# A DUF493 domain and an antibody Fv: notes on the interface

## The site and the starting design

The most distinctive residue of this site is a lysine on an exposed loop, followed directly by an aspartate. In the starting design, the antibody's light chain places three side chains around it, while the heavy chain covers a greasy patch formed by neighbouring strands, a helix and the C-terminal tail. The target is a DUF493 domain-containing protein from Bacteroidia, and the binder is an antibody Fv.

Target sequence: MEQEKYNKLRYQLMESFSWPSLYMFKFIIPNSDEKVNAIKALFPSETQFSYKTSKDLKFIGITVKKTMESADAVIDIYIKAQSIEGVMML

Starting design, heavy and light chains: VH: EVQLVESGGGLVQPGGSLRLSCAASGFYIFQQYIHWVRQAPGKGLEWVAYINQFGFSTSYADSVKGRFTISADTSKNTAYLQMNSLRAEDTAVYYCARLGIPLLPELFDDNNYWGQGTLVTVSS VL: DIQMTQSPSSLSASVGDRVTITCRASQSISYELAWYQQKPGKAPKLLIYSVDDLESGVPSRFSGSRSGTDFTLTISSLQPEDFATYYCQQSYNLSLFTFGQGTKVEIK

Predicted starting complex, target first:
């Protein structure tokens, strides 16, 4: 399932974008500094992040806009993010 | 400028089929939740279905499950609602909408956008 | 499934009146409640999301509140452009969005 999902995603990314392209990552994670730092670690240290916390304070939404070189580069970020417990990738 | 434009509505007999289109402009539908919401004449709003292509995520209201199929073509930036086995109670104006993420829509500043609707009439 | 029971189904009011509309959820939905306005022949327009956050461009006379599973939309001083039908909507259940049945606000 994971391999088939990423293969289909790669196809859609290649159909939807001309690479390199500005890409928007959106993550929803449990509200914890550990998980926020885990997401930040997937990107270069100078990366700008936008944050918004759910009203019940249980979740954080993280937005990253970054020029990505290829569909594979985007997928590499998603594969790494998938290992973070409780992450939802959008 | 963000726009959603529905098309494909019309008159159809009970048991018939119809495919609605929702053409999006001003944004890419790939990462968005695109919804269909319908409104029978003189009645309230009824949510029908959503799709998000990124997560391969679809959901349907019980009233249409098994009869309606939501899909999207990201290369055309268009979502579709295939309606089969139509019944008189499916008569409605059908809106497509960008309503944000199910569960936690407040986490992102996604503007709420609606099309102007397309009328489907199911009658003999 | 989560049911949204909206009341009243209609009301009559005069310009300047304070109007309240309520919506009750059949179970806890946290803050996942929105209010929409719809005028005849038009698509719905989002007014309030997350119980009490005003959508951009919505006048401050609109406000929302929550007490447990009871949610309230308030219009502090009704204006001519506010005569419309109002819907609450929950987004807590990932498999099903649910609207209330609507409240028609009519001129007295």
């Amino acid at each position: 399932m994971e391999q088939e999902k990423y293969n289909k995603l790669r196809y859609q990314l290649m159909e939807s974008f001309s690479w390199p392209s500005l890409y928007m990552f959106k993550f929803i994670i449990p509200n914890s500094d550990e998980k926020v730092n885990a997401i930040k670690a997937l990107f270069p240290s100078e990366t700008q992040f936008s944050y918004k916390t759910s009203k019940d304070l249980k979740f954080i939404g993280i937005t990253v806009k970054k020029t990505m070189e290829s569909a594979d580069a985007v997928i590499d970020i998603y594969i790494k993010a998938q290992s973070i417990e409780g992450v939802m990738m959008l | 400028e963000v726009q959603l434009v529905e098309s494909g509505g019309g008159l159809v007999q009970p048991g018939g089929s119809l495919r609605l289109s929702c053409a999006a402009s001003g944004f890419y539908i790939f990462q968005q939740y695109i919804h269909w919401v319908r409104q029978a004449p003189g009645k309230g709003l009824e949510w029908v279905a959503y799709i998000n292509q990124f997560g391969f995520s679809t959901s349907y209201a019980d009233s249409v499950k098994g009869r309606f199929t939501i899909s999207a073509d990201t290369s055309k930036n268009t979502a579709y609602l295939q309606m089969n086995s139509l019944r008189a109670e499916d008569t409605a104006v059908y809106y497509c909408a960008r309503l944000g993420i199910p569960l936690l829509p407040e986490l992102f500043d996604d503007n709420n956008y609606w099309g102007q609707g397309t009328l489907v009439t199911v009658s003999s | 499934d989560i049911q949204m029971t909206q009341s009243p189904s209609s009301l009559s009011a005069s310009v300047g009146d304070r109007v309240t509309i309520t919506c009750r959820a059949s179970q806890s939905i946290s803050y996942e409640l929105a209010w929409y306005q719809q005028k005849p022949g038009k698509a719905p327009k989002l007014l309030i999301y997350s119980v009490d956050d005003l959508e951009s461009g919505v006048p401050s006379r609109f406000s929302g509140s929550r007490s447990g599973t009871d949610f309230t939309l308030t219009i502090s001083s009704l204006q001519p452009e506010d005569f419309a039908t109002y819907y609450c909507q929950q987004s807590y259940n990932l498999s099903l969005f649910t609207f209330g049945q609507g409240t028609k606000v009519e001129i007295k």

Numbering is sequential along each chain, not an antibody scheme. The structures here are computed, and designs are ranked by predicted interface quality, not by measured affinity.

The lysine is target Lys55. Light Asp52 and Asp53 form salt bridges with it, and light Tyr31 packs against it and target Asp56. On the heavy side, Leu107 and Phe108 of CDR-H3 sit on the strands around target Ile28, Phe54 of CDR-H2 reaches target Leu90 in the tail, and Phe30 of CDR-H1 lies on the helix. The starting design is the first incumbent. Each design below mutates the incumbent of the moment and replaces it only if it ranks better.

## The Lys55 loop and the strand centre

One design combines heavy Tyr33Val with light Asp52Glu. Heavy Tyr33 has no steady contact with the target, while light Asp52 holds target Lys55 through a salt bridge. The effect of this pair on binding is predicted to be negative, and the incumbent stays. Glu52 keeps the salt bridge, and Val33 touches nothing steadily. Heavy Phe56 loses target Lys8, but the contacts don't settle which mutation does the harm.

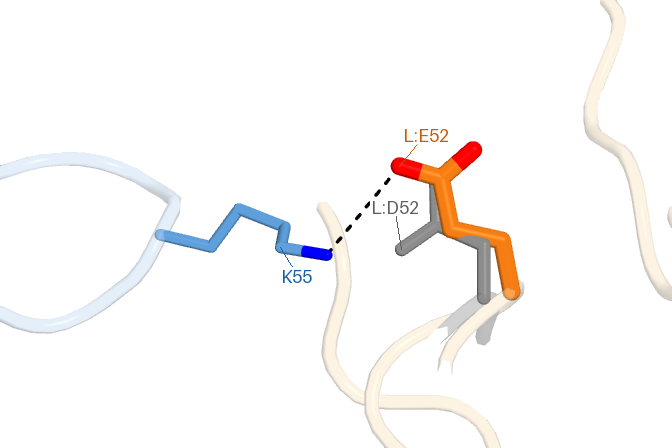
Light Asp52Glu beside target Lys55, with the old side chain in gray, the new one in orange and the target in blue. Throughout, dashed lines are the polar contacts of just the one model drawn; the text follows the consensus of the predictions, so the two can differ.

Another design joins heavy Phe54Tyr and heavy Leu107Phe. Phe54 packs against target Leu9, Tyr78, Met89 and Leu90; Leu107 packs against Ile28, Thr53, Ser54 and Gly61. In comparison to the incumbent, the binder carrying both shows a predicted loss of affinity for the target, so neither is kept. Tyr54 retains only Tyr78 and Leu90, Phe107 gives up Thr53 and Ser54, and heavy Asp110 loses its salt bridge with target Lys26. Any of these changes may contribute, and the pair can't be separated here.

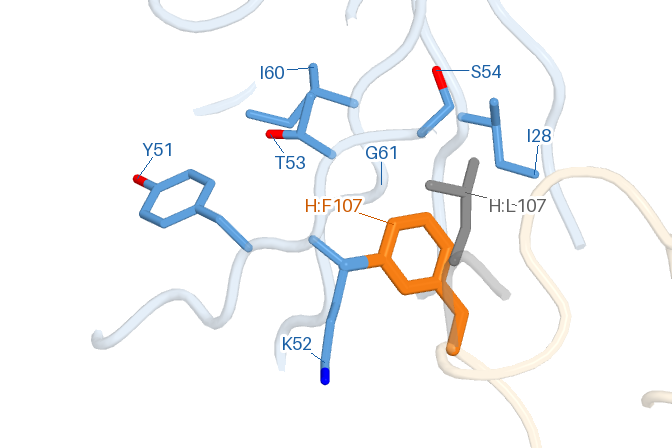
Heavy Leu107Phe among target Ile28, Lys52, Thr53, Ser54 and Gly61.

Light Tyr31Gly removes the aromatic ring that lies against target Lys55 and Asp56. Light Tyr31Gly — call: much worse, as predicted, and the incumbent is unchanged. The model doesn't place this variant reliably, so its contacts can't be read. Glycine has no side chain to replace the ring, which probably matters.

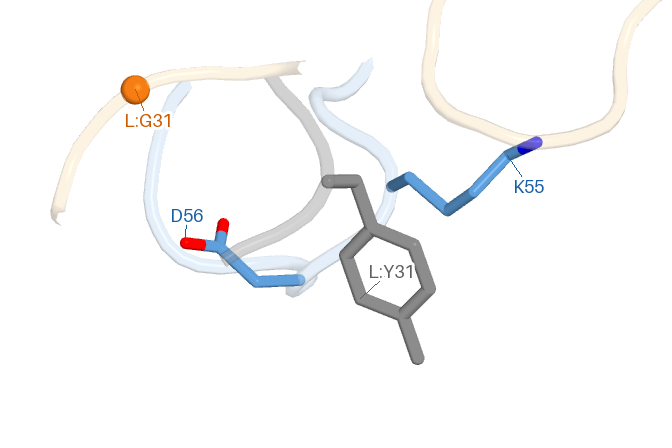
Light Tyr31Gly, laid onto the earlier design's pose, near target Lys55 and Asp56.

## CDR-H3 on the strands, CDR-L1 near Asp56

Heavy Leu104Ile changes a CDR-H3 residue that packs against target Phe59. The effect of Leu104Ile on binding is predicted to be neutral, and the incumbent keeps its leucine. Ile104 still meets Phe59 and also reaches Ile28, Lys52, Ser54 and Ile60. The two side chains are alike in size and greasiness, which may be why the wider contact brings no predicted gain.

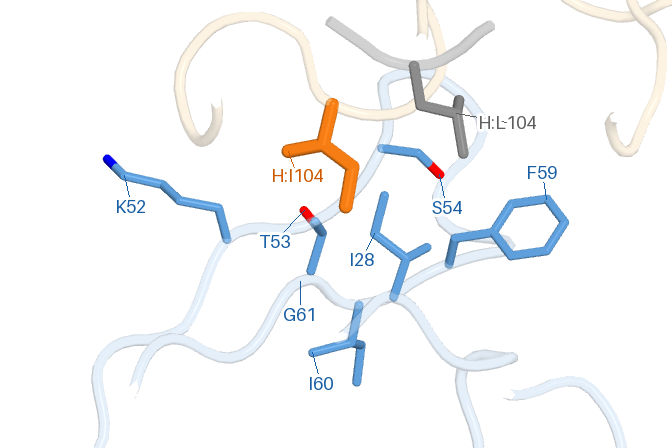
Heavy Leu104Ile near target Ile28, Lys52, Ser54, Phe59 and Ile60.

Light Ser30Arg alters a small polar residue that only grazes target Asp56. In comparison to the incumbent, the binder carrying Ser30Arg shows no predicted change in affinity for the target, and it isn't adopted. Arg30 does form a salt bridge with Asp56. Charge pairs at an exposed edge often add little, which would fit this result.

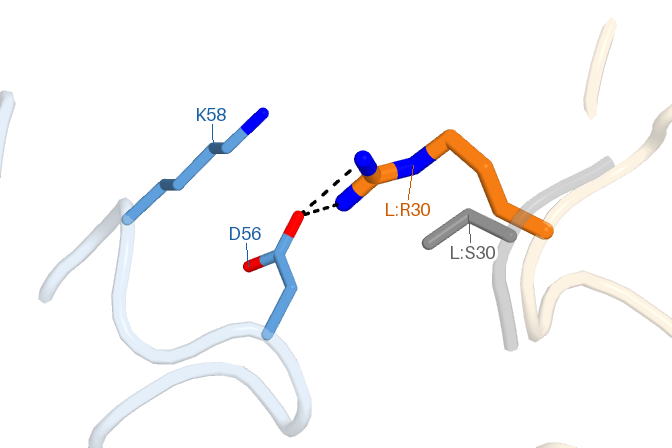
Light Ser30Arg near target Asp56 and Lys58.

Heavy Leu107Phe now appears alone, again replacing the leucine that packs against target Ile28, Thr53, Ser54 and Gly61. Heavy Leu107Phe — call: worse, by prediction, and Leu107 remains. Phe107 spreads over more of the strands, including Lys26, Ile62 and Thr63, and its own backbone makes a hydrogen bond to Lys26. Yet heavy Phe108 loses Lys26 and Gly61. The larger ring may crowd its neighbour, and this mutation is enough by itself to lower the predicted ranking.

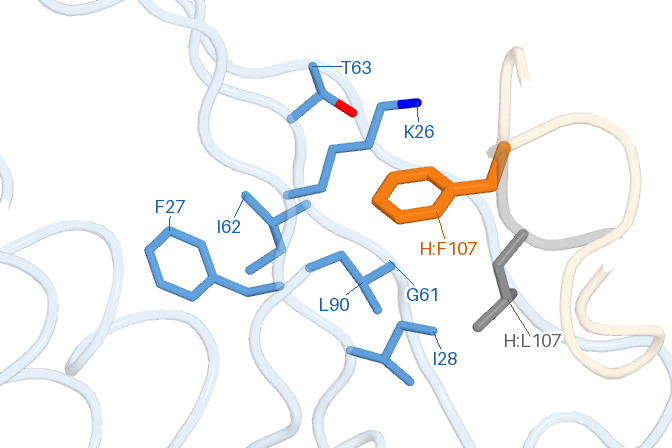
Heavy Leu107Phe over target Lys26, Ile28, Gly61, Ile62, Thr63 and Leu90.

## The helix face and the strand centre

Heavy Phe30Trp enlarges a CDR-H1 ring that packs against target Leu9, Gln12 and Leu13 on the helix. The effect of Phe30Trp on binding is predicted to be neutral, and the incumbent is retained. Trp30 sits against Ser16, Phe17 and Tyr23 instead, while heavy Phe54 loses Tyr78 and Met89. One aromatic contact seems to be traded for another, with no net benefit in the prediction.

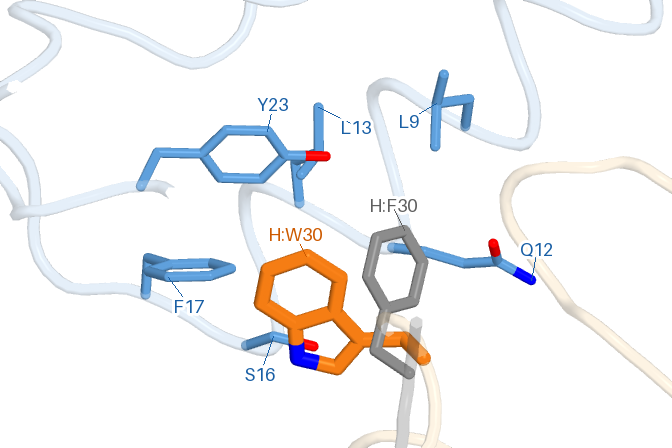
Heavy Phe30Trp between target Leu9, Gln12 and Leu13 and target Ser16, Phe17 and Tyr23.

Heavy Leu107Trp puts a still larger ring at the CDR-H3 position facing target Ile28, Thr53, Ser54 and Gly61. In comparison to the incumbent, the binder carrying Leu107Trp shows a predicted loss of affinity for the target, and it is set aside. Trp107 covers many strand residues and hydrogen-bonds to Thr63, but heavy Gln31 loses its bond to the backbone of target Met24. As with phenylalanine, sheer size is a plausible problem.

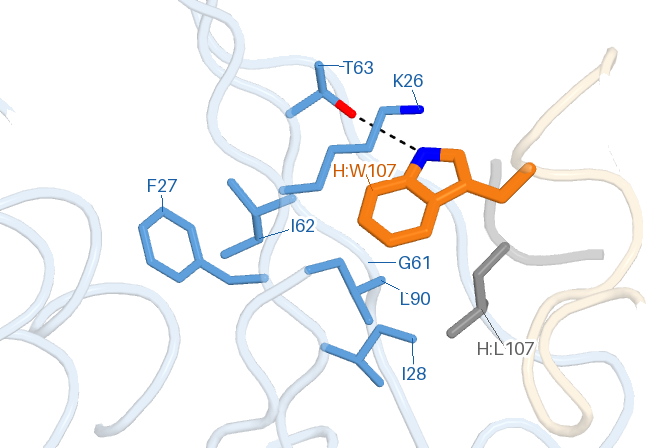
Heavy Leu107Trp over target Lys26, Phe27, Ile28, Gly61, Ile62 and Thr63.

## CDR-H2 at the tail, CDR-L1 at the loop

Heavy Asn52Phe replaces a polar CDR-H2 residue that makes no steady contact with the target. Heavy Asn52Phe — call: better, in the prediction, and this design becomes the incumbent. Phe52 packs against target Leu90, a greasy partner that suits an aromatic ring better than an amide. Heavy Glu106 also gains packing on target Lys55 and a hydrogen bond to its backbone, while light Tyr31 lets go of Asp56.

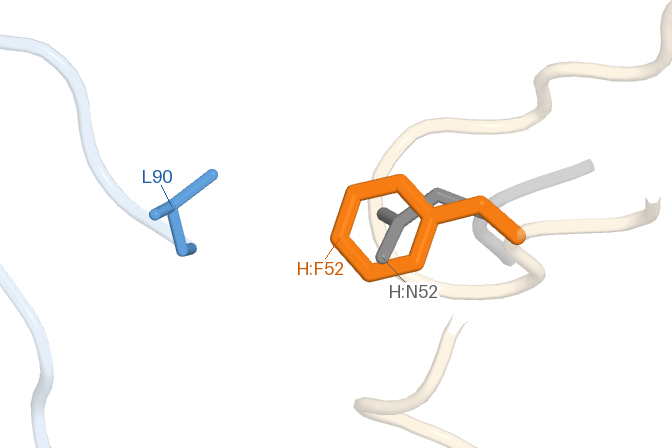
Heavy Asn52Phe against target Leu90.

Light Tyr31Glu swaps the ring, which in the new incumbent packs against target Lys55 alone, for an acid. The effect of Tyr31Glu on binding is predicted to be negative, and Tyr31 stays. Glu31 hardly meets Lys55 despite its opposite charge. The likely cost is the lost packing, with no salt bridge to make up for it.

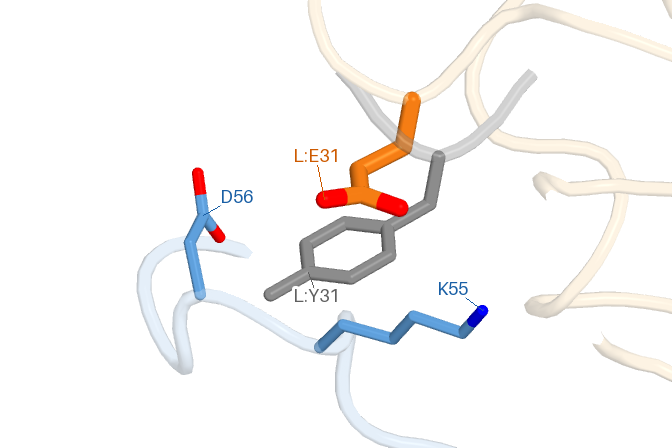
Light Tyr31Glu near target Lys55 and Asp56.

## CDR-H1 along the helix

Heavy Phe30Leu trims the CDR-H1 ring, which by now spans target Leu9, Gln12, Leu13, Ser16 and Phe17. In comparison to the incumbent, the binder carrying Phe30Leu shows a predicted gain in affinity for the target and takes over as the incumbent. Leu30 keeps Leu9, Gln12 and Leu13, while heavy Tyr28 picks up Ser16. The contacts alone don't explain the gain, though a smaller greasy side chain may fit the helix more easily.

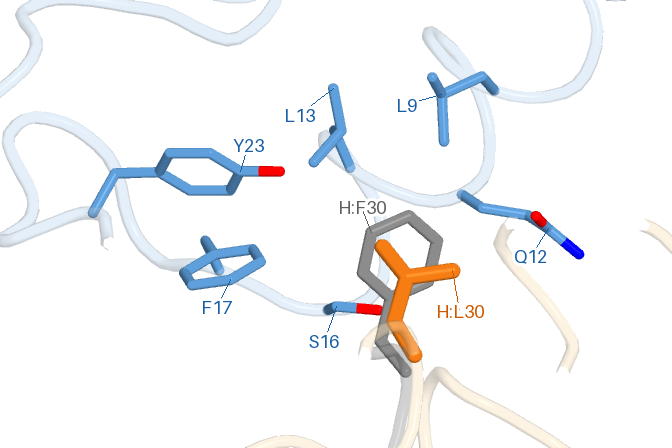
Heavy Phe30Leu on target Leu9, Gln12, Leu13, Ser16 and Phe17.

A double design carries heavy Leu30Tyr and heavy Gln31Asp. Leu30 packs on the helix as just described; Gln31 hydrogen-bonds to target Tyr23 and to the backbone of Met24 and Leu90. Heavy Leu30Tyr with Gln31Asp — call: much worse, as modelled, and both are dropped. Neither new side chain is placed reliably, so there are no contacts to interpret, and this design can't apportion the loss.

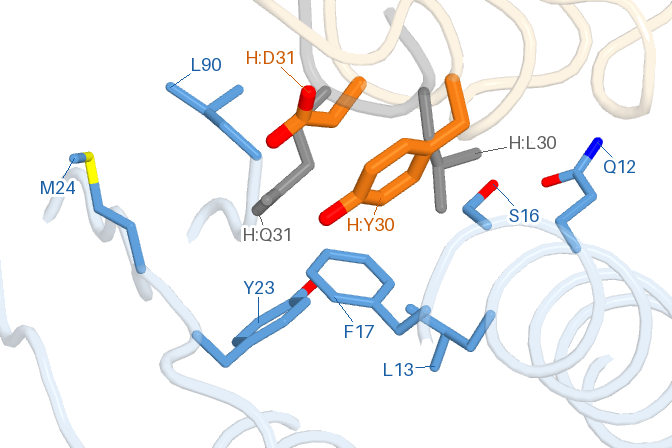
Heavy Leu30Tyr and Gln31Asp near target Gln12, Leu13, Phe17, Tyr23, Met24 and Leu90.

## CDR-H3 between Lys52 and Lys55

Heavy Glu106Ile removes an acid that packs on target Ser54 and Lys55 and hydrogen-bonds to the Lys55 backbone. The effect of Glu106Ile on binding is predicted to be negative, and Glu106 is kept. Ile106 finds no steady partner. A greasy side chain can't replace the hydrogen bond or offer a charge to a lysine, which probably explains the drop.

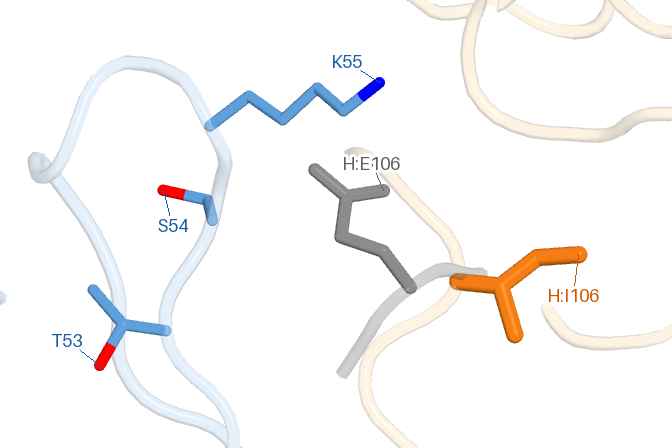
Heavy Glu106Ile near target Thr53, Ser54 and Lys55.

Heavy Leu107Arg brings a positive charge to the leucine position over target Ile28, Thr53, Ser54 and Gly61. In comparison to the incumbent, the binder carrying Leu107Arg shows a large predicted loss of affinity for the target, and it goes no further. Arg107 has no steady contact, and heavy Asp109 loses its salt bridge with target Lys52. A charge suits this greasy patch poorly, especially with lysines nearby.

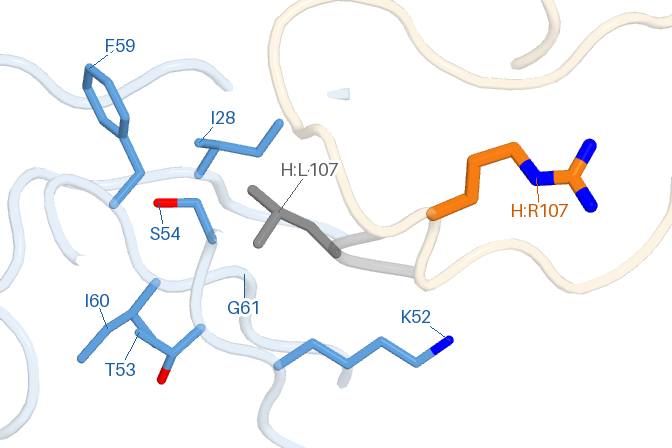
Heavy Leu107Arg near target Ile28, Lys52, Thr53, Ser54 and Gly61.

## The C-terminal tail, Lys55 and Tyr23

Heavy Gln32Tyr and heavy Gly55Tyr arrive together. Gln32 only brushes target Lys26, and Gly55 has no steady contact. Heavy Gln32Tyr with Gly55Tyr — call: better, by prediction, and both enter the incumbent. Tyr55 packs against target Met89 and hydrogen-bonds to its backbone, whereas Tyr32 merely skims Met24 and Lys26. Heavy Gln53 also gains a hydrogen bond to target Gln12. Tyr55 has the clearer new contact, but the pair isn't separated, so the credit stays shared.

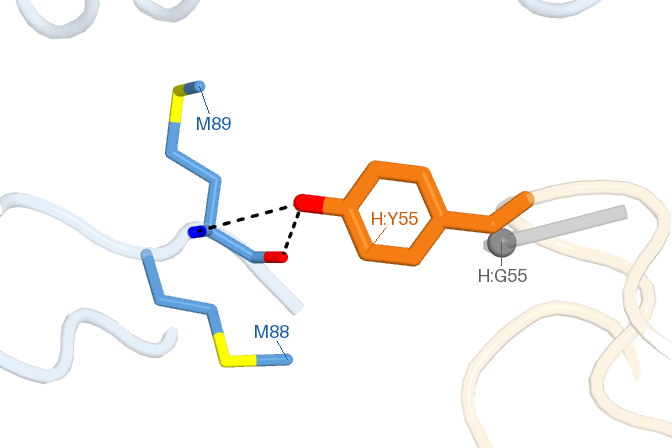
Heavy Gly55Tyr near target Met88 and Met89.

Light Asp52Asn neutralises one of the two light-chain acids that form salt bridges with target Lys55. The effect of Asp52Asn on binding is predicted to be neutral, and the incumbent retains its aspartate. Asn52 still hydrogen-bonds to Lys55. With Asp53 close by, a full charge at position 52 may be dispensable.

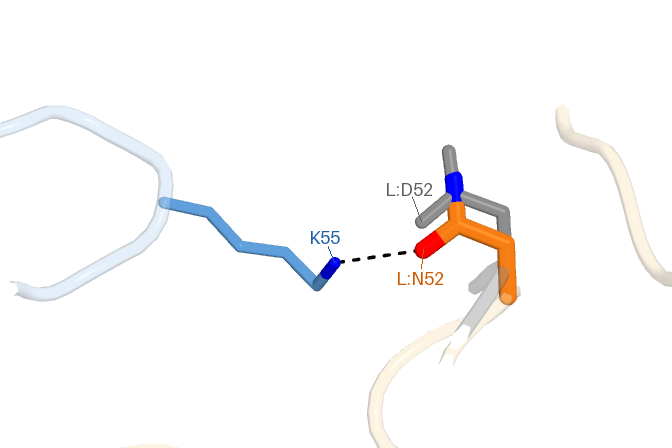
Light Asp52Asn beside target Lys55.

Heavy Gln31Asp is also modelled by itself, replacing the glutamine that bonds to target Tyr23 and to the backbone of Met24 and Leu90. In comparison to the incumbent, the binder carrying Gln31Asp shows a large predicted loss of affinity for the target, and Gln31 remains. Asp31 only grazes Phe17 and Tyr23. The shorter, charged side chain probably can't replace the lost hydrogen bonds. This mutation alone is enough for a large predicted loss, though the share of Leu30Tyr in the earlier double design stays unknown.

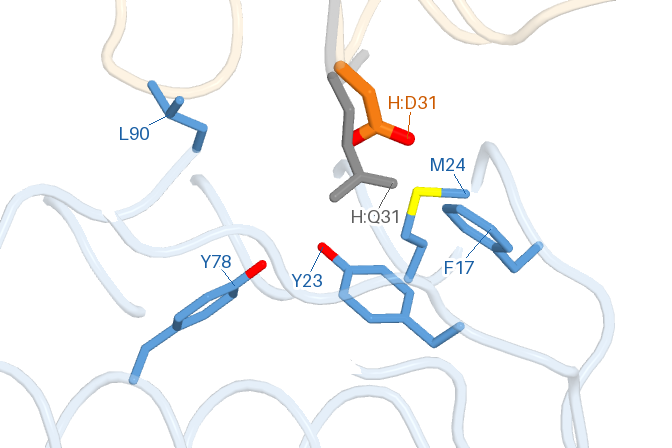
Heavy Gln31Asp near target Phe17, Tyr23, Met24 and Leu90.

Light Tyr31Phe takes only the hydroxyl from the ring that packs against target Lys55. Light Tyr31Phe — call: no difference, in the prediction, and the incumbent stands. Phe31 packs on Lys55 as before, which suggests that the ring matters here and the hydroxyl does not.

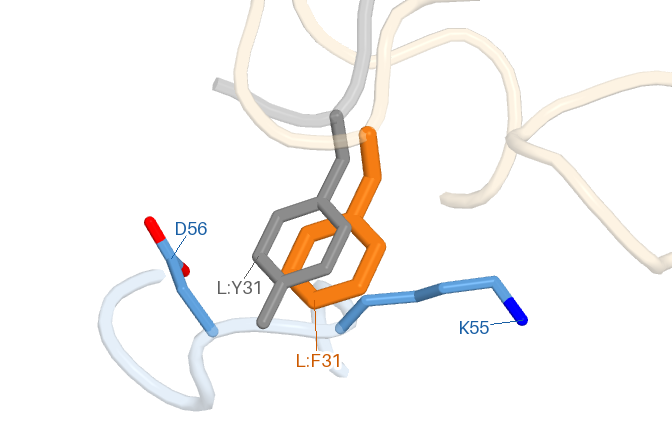
Light Tyr31Phe near target Lys55 and Asp56.

The overall best is therefore the incumbent with heavy Phe30Leu, Gln32Tyr, Asn52Phe and Gly55Tyr, and an unchanged light chain. It is predicted to be far better than the starting design.

Final design, heavy and light chains: VH: EVQLVESGGGLVQPGGSLRLSCAASGFYILQYYIHWVRQAPGKGLEWVAYIFQFYFSTSYADSVKGRFTISADTSKNTAYLQMNSLRAEDTAVYYCARLGIPLLPELFDDNNYWGQGTLVTVSS VL: DIQMTQSPSSLSASVGDRVTITCRASQSISYELAWYQQKPGKAPKLLIYSVDDLESGVPSRFSGSRSGTDFTLTISSLQPEDFATYYCQQSYNLSLFTFGQGTKVEIK

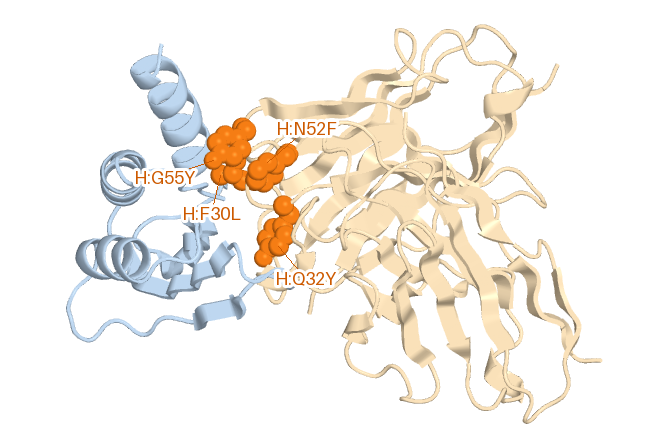
The whole final complex, with the target in pale blue, the binder in pale orange and the side chains that differ from the start as orange spheres.

## What this target wants from a binder

The predictions favor a medium-sized, greasy side chain at heavy 107, over target Ile28 and Gly61. Leucine outranks phenylalanine, tryptophan and arginine there, even though both larger rings touch more of the strands. At heavy 104, leucine and isoleucine are interchangeable.

Along the helix, leucine is favored at heavy 30. Phenylalanine and tryptophan rank alike in the original background, and tyrosine is seen only beside the damaging Gln31Asp. Heavy Gln31 looks hard to replace: its uncharged, hydrogen-bonding side chain serves target Tyr23, Met24 and Leu90, and aspartate is strongly disfavored.

At the tail, an aromatic residue at heavy 52 suits target Leu90. Tyrosine at heavy 55 is promising against Met89, although its benefit can't be told apart from that of Tyr32. Tyrosine at heavy 54 remains unresolved, since it is modelled only with the unfavorable Leu107Phe.

Around target Lys55, the predictions favor an aromatic ring at light 31, either tyrosine or phenylalanine, and disfavor glycine and glutamate. Heavy Glu106 is preferred to isoleucine. Light 52 tolerates asparagine, while glutamate there is unresolved because it comes with heavy Tyr33Val. An added arginine at light 30 brings no expected benefit.

The things to avoid are bulk or positive charge at heavy 107, an acid at heavy 31, and the loss of the ring at light 31. A longer list of contacts is no guarantee of a better predicted binder.